# Designing a nanobody against a plasmid stabilization protein

The starting design was a 114-residue nanobody that had no reliably modelled position on its target, a plasmid stabilization system protein from Terriglobia. All structures and binding effects described here were computed, and none was measured.

Target sequence: MKIEFLPRAEGDIIRQFRYYLVEQEAPMTAMRFREAVIESVKHLQPHPPIGSLFPGSIPGLRSWPVKGFEMIRIYYFEAPGCLRVVRVLHGKREVRRILKWEE

Starting nanobody sequence: QVQLQESGGGLVQAGGSLRLSCAASGSTQRLFSMGWYRQAPGKQREFVAISHNDDPRLAGSVKGRFTISRDNAKNTVYLQMNSLEPEDTAVYYCNVVFILSEYWGQGTQVTVSA

Predicted complex (target, then binder):
Amino acid sequence: MKIEFLPRAEGDIIRQFRYYLVEQEAPMTAMRFREAVIESVKHLQPHPPIGSLFPGSIPGLRSWPVKGFEMIRIYYFEAPGCLRVVRVLHGKREVRRILKWEE
Amino acid sequence: QVQLQESGGGLVQAGGSLRLSCAASGSTQRLFSMGWYRQAPGKQREFVAISHNDDPRLAGSVKGRFTISRDNAKNTVYLQMNSLEPEDTAVYYCNVVFILSEYWGQGTQVTVSA
Repeated sequence: MKIEFLPRAEGDIIRQFRYYLVEQEAPMTAMRFREAVIESVKHLQPHPPIGSLFPGSIPGLRSWPVKGFEMIRIYYFEAPGCLRVVRVLHGKREVRRILKWEE
Repeated sequence: QVQLQESGGGLVQAGGSLRLSCAASGSTQRLFSMGWYRQAPGKQREFVAISHNDDPRLAGSVKGRFTISRDNAKNTVYLQMNSLEPEDTAVYYCNVVFILSEYWGQGTQVTVSA
């Protein structure tokens, strides 16, 4: 099963990485965050349905916390032969804002 | 398939300077960051410097003495080390990060004599 990060998900990861690197001046945390995202997605890869269903406009969308950064969740769905990461977002408030706008 | 070529280490007297370089080749992925870590004998590997886009960050212990720069055309990162101290003696490792993968160089010995 392939792993695919959609463009918005890549942007989310880059934005969070820069937050740790630049705003918090925490380069080790920034590196650990990227590693944790990859490890968490690899954990989902053999069993995609273990993530919680997330209701919204994308059918079958699920979420899973980033290990060690549990306020940040990976939003993904399964496509034929592929696990697609749609977003990587911090906190329920941020997700509700985005979903309310997209509704 | 990514290859890292490190250079620039060696023996130098305290107060001297060295410039490390690390060239990355063999990848078509978007480069996330490049940087250096170091490891002295019996110690854990520690952060020295990272460059992400035009945003350099250095460890507090080397701020003001070291600078990091990048040549994006050559996918090469440089660490300019000035005012070297014996405590800077370590193996320096290049670290190259793409969004899905990470690579480490073989290491370059830097020895600073009193």

Numbering runs sequentially along each chain rather than following an antibody scheme. Each candidate was made by swapping nanobody residues in the template, the best design up to that point.

## Candidate 1

Two CDR1 residues without established contacts were swapped, Arg30 to Tyr and Phe32 to Tyr. The variant's predicted binding fell short of the template's. Its position remained uncertain, so no contact explained the loss.

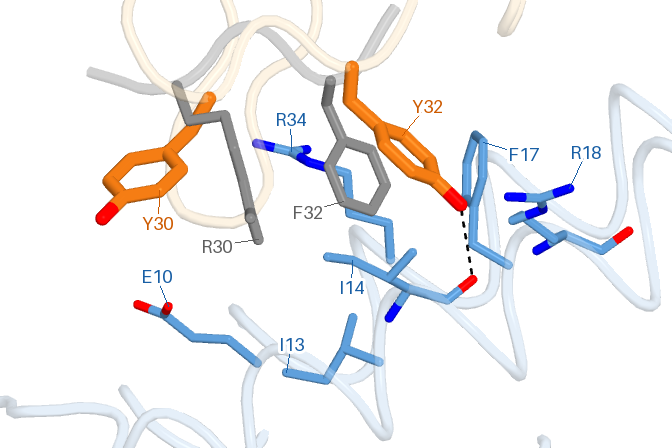
Arg30 to Tyr and Phe32 to Tyr near target Glu10, Ile13 and Phe17, with old side chains gray, new ones orange and target residues blue. The close-ups each come from a single predicted structure, whose polar contacts are dashed; the text follows the consensus of the predictions, so the two can differ.

## Candidate 2

Ser33 to Lys in CDR1, Asp55 to Glu in CDR2 and Glu102 to Met in CDR3 replaced residues with no known partners. This nanobody was predicted to bind more loosely. It had no dependable placement from which to read a cause.

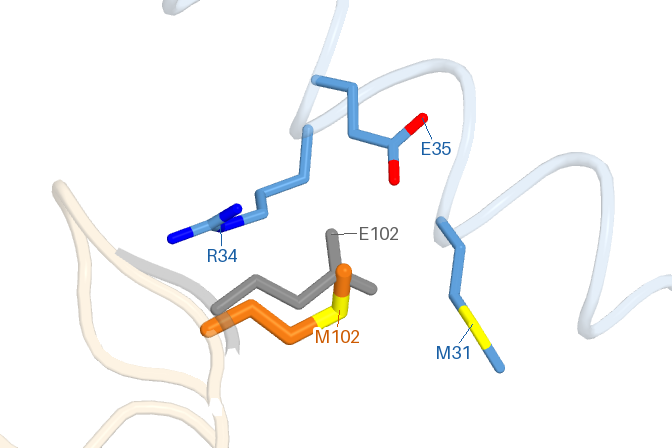
Glu102 to Met, with target Met31, Arg34 and Glu35.

## Candidate 3

Phe98 to Leu and Ser101 to Asp altered two CDR3 residues whose contacts were undefined. The pair was roughly neutral for computed binding, and the template was retained. Trimming a ring and adding a negative charge left the placement unresolved.

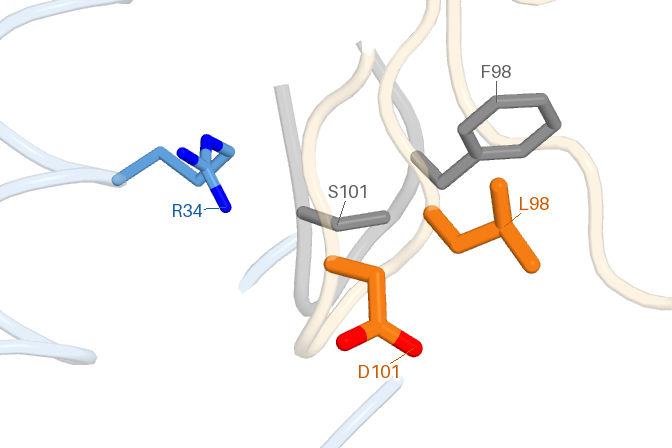
Phe98 to Leu and Ser101 to Asp, with target Arg34.

## Candidate 4

In CDR2, still without assigned contacts, the swaps were Ile50 to Phe and Arg57 to Lys. The variant underperformed the template in modelled binding. No trustworthy interface emerged to show why.

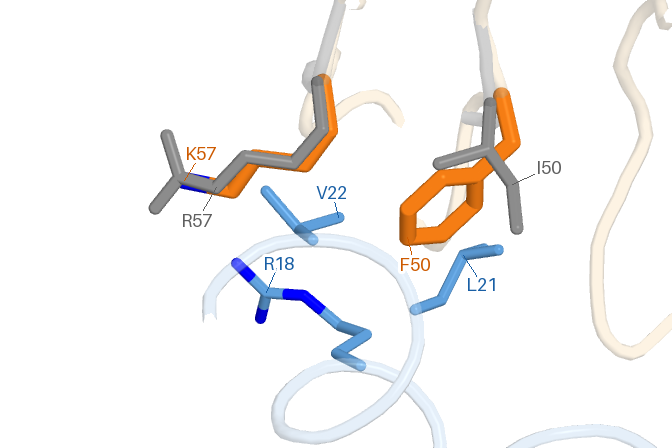
Ile50 to Phe and Arg57 to Lys near target Arg18, Leu21 and Val22, with the old binder laid onto the new pose.

## Candidate 5

Ser33 to Lys was paired with Asn53 to Val in CDR2; neither original residue had a defined partner. Looser binding was predicted, again without a settled position. Both candidates carrying Lys33 had lost ground, although it was never tested alone.

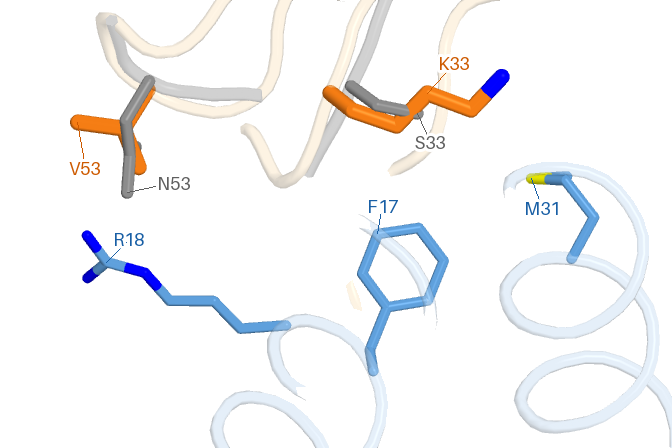
Ser33 to Lys and Asn53 to Val, with target Phe17, Arg18 and Met31.

## Candidate 6

Phe32 to Val, Arg57 to Glu and Ile99 to His changed one residue in each loop, none with known contacts. The combination was a loss for predicted binding. The complex stayed too uncertain to suggest a reason.

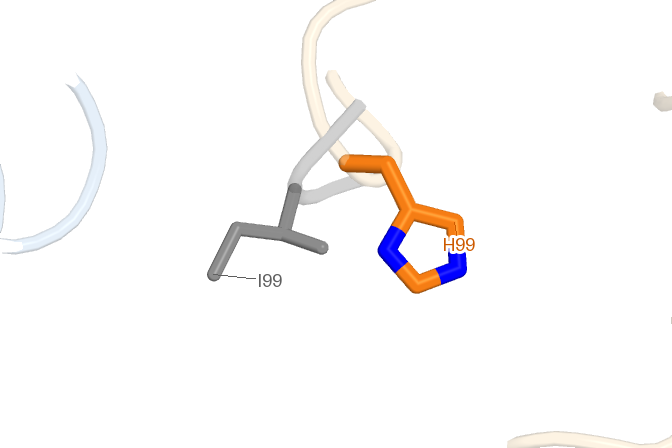
Ile99 to His, with the old binder laid onto the new pose and no target residue near enough to draw.

## Candidate 7

The swaps were Asn53 to Gln in CDR2 and Ile99 to Leu in CDR3, where contacts had yet to be established. The variant outperformed the template in predicted binding and replaced it.

The nanobody now had a defined position against the target's helical surface. Gln53 hydrogen-bonded to target Arg18, while Leu99 rested against target Glu10 and made a backbone hydrogen bond to target Arg34. Glutamine's extra reach and leucine's different branching may have helped anchor the two loops, but their contributions could not be separated.

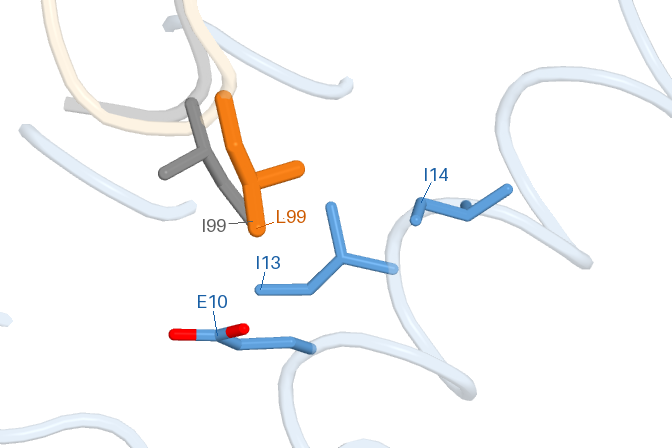
Ile99 to Leu, with target Glu10, Ile13 and Ile14.

## Candidate 8

Asn95 to Ser and Leu99 to Gly shortened two CDR3 residues. Asn95 had grazed target Met31, and Leu99 had engaged target Glu10 and Arg34. Much looser binding was predicted, and the defined placement disappeared. Glycine removes side-chain packing and makes a loop more flexible, a plausible cause, though Ser95 may have contributed.

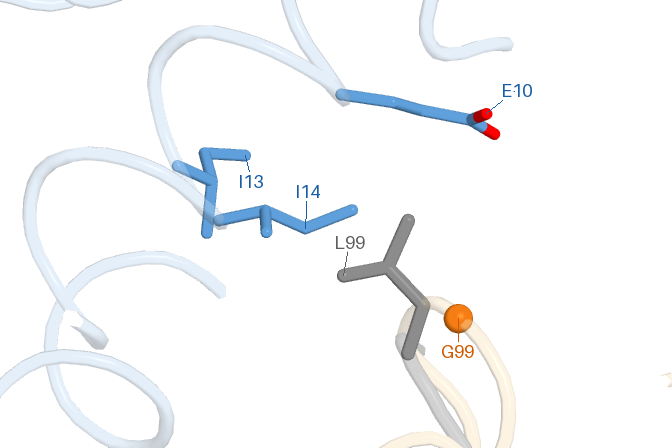
Leu99 to Gly, with target Glu10, Ile13 and Ile14.

## Candidate 9

His52 to Lys changed a CDR2 residue lying against target Phe17, Arg18 and Leu21. It came with Glu102 to Trp, at a position only brushing target Met31 and Arg34. The pair was a large loss for computed binding, leaving no reliable interface. Lysine probably suited a largely nonpolar patch beside an arginine poorly, and the bulky tryptophan may also have interfered.

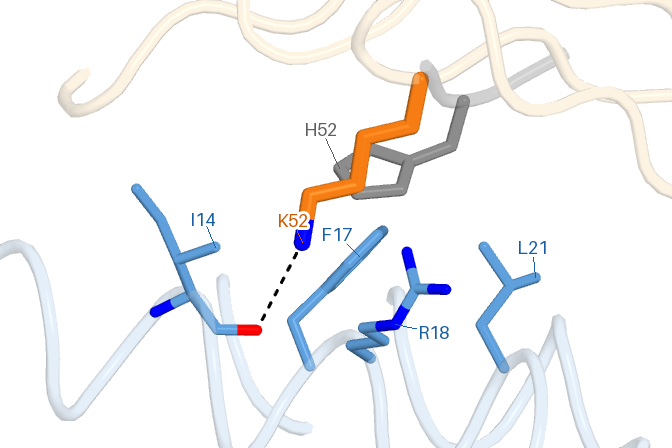
His52 to Lys, with target Ile14, Phe17, Arg18 and Leu21.

## Candidate 10

Val97 to Ile and Glu102 to Arg were made in CDR3. Val97 had leaned on target Arg34, which Glu102 lightly touched along with target Met31. Predicted binding fell far below the template's, and the placement became uncertain. Repulsion between Arg102 and target Arg34, or crowding by isoleucine, could have been responsible.

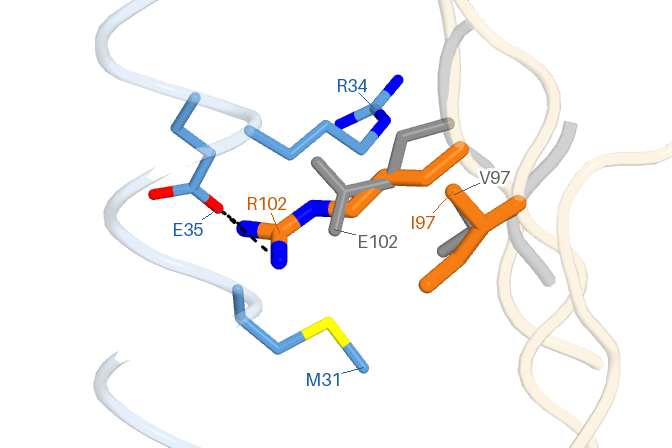
Val97 to Ile and Glu102 to Arg, with target Met31, Arg34 and Glu35.

## Candidate 11

Leu99 to Glu and Ser101 to Arg introduced two charges. Leu99 had contacted target Glu10 and Arg34, while Ser101 skimmed the latter. The nanobody was expected to bind far more loosely and lost its defined position. Each swap put a charge near a like one on the target, Glu99 by Glu10 and Arg101 by Arg34, which suggested repulsion.

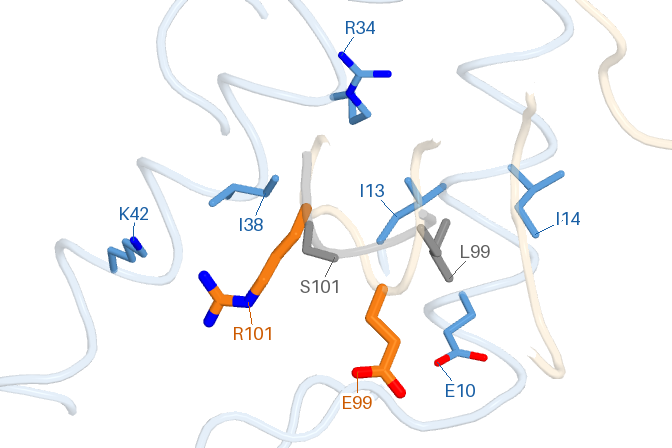
Leu99 to Glu and Ser101 to Arg, with target Glu10, Ile13, Arg34 and Lys42.

## Candidate 12

His52 to Phe was the only swap, at the position facing target Phe17, Arg18 and Leu21. It was a gain for predicted binding and entered the template.

Phe52 kept those contacts and added target Ile14. Elsewhere, nanobody Phe32 met target Ile13, and nanobody Ile50 met target Phe17. The gain belonged to this swap alone, probably because a larger, nonpolar ring covered the hydrophobic patch better than histidine did.

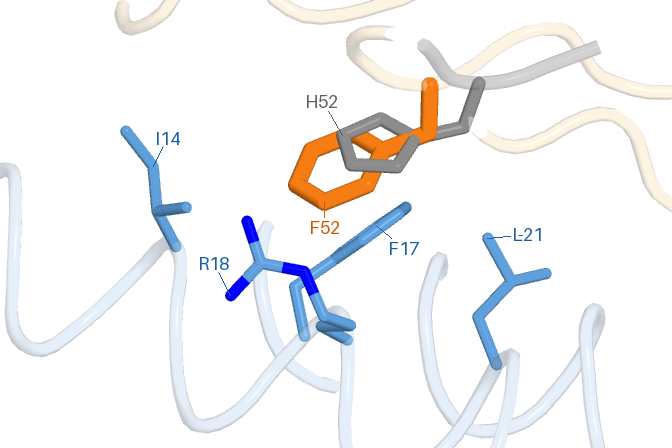
His52 to Phe, with target Ile14, Phe17, Arg18 and Leu21.

## Candidate 13

Phe52 to Asn replaced the ring covering target Ile14, Phe17, Arg18 and Leu21, and Ser101 to Asp replaced a marginal contact with target Arg34. The variant's modelled binding was weaker than the template's.

Asn52 retained only target Arg18. Asp101 gained a backbone hydrogen bond to target Arg34, and nanobody Arg57 left target Val22 and formed a salt bridge with target Glu25. These polar additions apparently could not repay the lost hydrophobic contact.

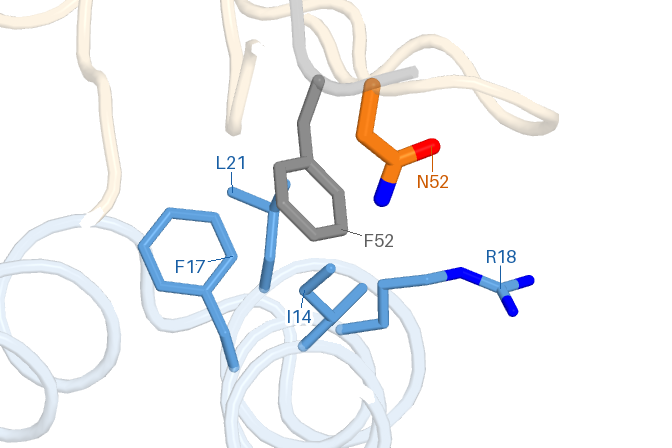
Phe52 to Asn, with target Ile14, Phe17, Arg18 and Leu21.

## Candidate 14

Asp55 to Tyr was combined with Leu100 to Ile. Asp55 had formed a salt bridge with target Arg18, and Leu100 had touched Phe5 on a target strand. Tighter binding was predicted, and both swaps were carried forward.

Tyr55 lay against target Arg18 and Val22, while Ile100 kept the contact with target Phe5. Nanobody Phe47, in the framework, and Ile50 both reached target Met31, though Ile50 left target Leu21. Nanobody Arg57 traded packing against target Val22 for a hydrogen bond to the backbone of target Leu21. Broad aromatic contact may have been worth more than the salt bridge, but neither swap was isolated.

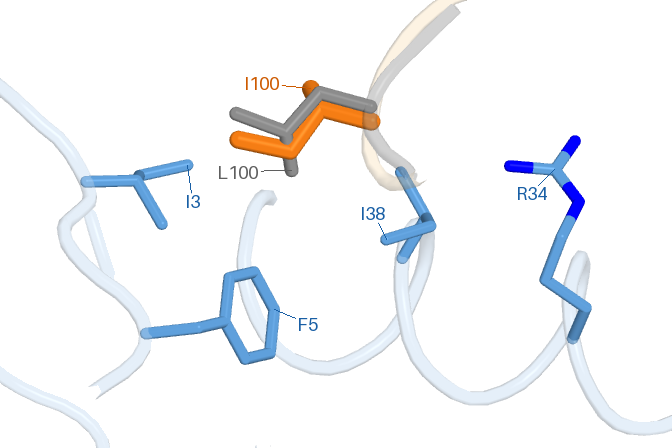
Leu100 to Ile, with target Ile3, Phe5, Arg34 and Ile38.

## Candidate 15

Tyr55 to Arg and Ser101 to Ala changed the residue covering target Arg18 and Val22 and the one grazing target Arg34. The pair was a large loss for predicted binding.

Ala101 still made only slight contact, whereas Arg55 brought a positive charge close to target Arg18. Nanobody Phe47 lost target Met31, and nanobody Arg57 lost contacts with target Val22 and Pro27, although Ile50 regained target Leu21. Repulsion and lost packing at position 55 were the likeliest explanation.

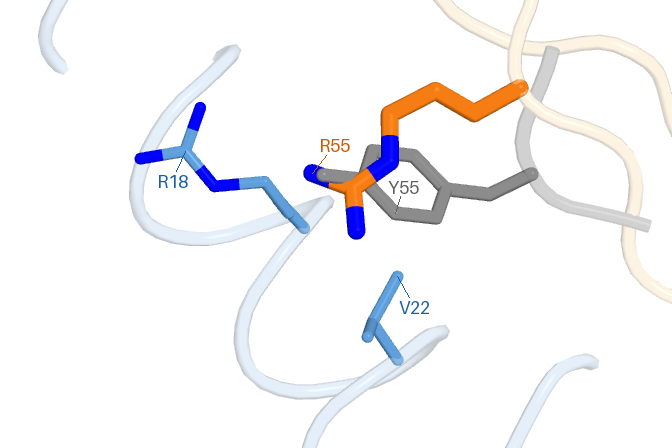
Tyr55 to Arg, with target Arg18 and Val22.

## Candidate 16

The swaps were Arg57 to Gly, Phe98 to Tyr and Glu102 to Ser. Arg57 had hydrogen-bonded to the backbone of target Leu21 and Val22 and rested against target Leu21 and Pro27. Phe98 had just reached target Arg34, while Glu102 formed a salt bridge with it but sat near target Glu35. The variant surpassed the template in predicted binding, and all three swaps were kept.

Gly57 only brushed target Leu21 and Pro27, and Ser102 had no persistent partner. Tyr98 made a backbone hydrogen bond to target Arg34, and nanobody Ile100 reached target Ile3, while nanobody Phe32 lost target Ile14. Relieving repulsion from target Glu35 and letting CDR3 settle may have helped, but the contacts did not fully explain the gain.

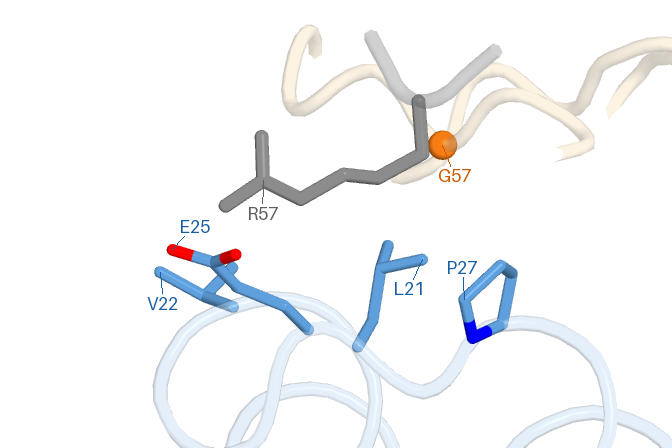
Arg57 to Gly, with target Leu21, Val22, Glu25 and Pro27.

## What this target wants from a binder

Candidate 16 was the best design, with a confidently modelled interface and far better predicted binding than the start. It carried Phe52, Gln53, Tyr55, Gly57, Tyr98, Leu99, Ile100 and Ser102.

Final nanobody sequence: QVQLQESGGGLVQAGGSLRLSCAASGSTQRLFSMGWYRQAPGKQREFVAISFQDYPGLAGSVKGRFTISRDNAKNTVYLQMNSLEPEDTAVYYCNVVYLISSYWGQGTQVTVSA

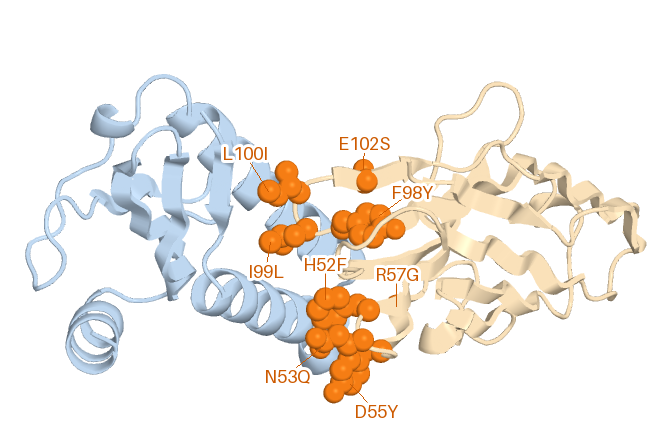
The whole final complex, with the target pale blue, the binder pale orange and side chains that differ from the start as orange spheres.

The predictions favored nonpolar coverage of the target's helical face. The clearest case was phenylalanine at nanobody position 52, against target Ile14, Phe17, Arg18 and Leu21. Beside it, the favored design used an amide at 53 to hydrogen-bond to target Arg18 and an aromatic ring at 55 to cover that arginine and target Val22. Nanobody Phe32, Phe47 and Ile50 extended the coverage across target Ile13, Phe17, Pro27, Met28 and Met31.

In CDR3, the predictions favored aliphatic side chains: Leu99 against target Phe5, Glu10 and Ile13, and Ile100 against target Ile3, Phe5 and Ile38. Target Arg34 was held by packing from Val97 and backbone hydrogen bonds involving nanobody residues 98 to 100. In CDR1, Arg30 formed a salt bridge with target Glu10, while small, uncharged residues sufficed at 57 and 102.

The predictions disfavored positive charge near target Arg18 or Arg34, small polar or charged residues at 52, and glycine or glutamate at 99, although each was tested alongside other swaps. They also suggested that a salt bridge can be given up when the surrounding packing improves.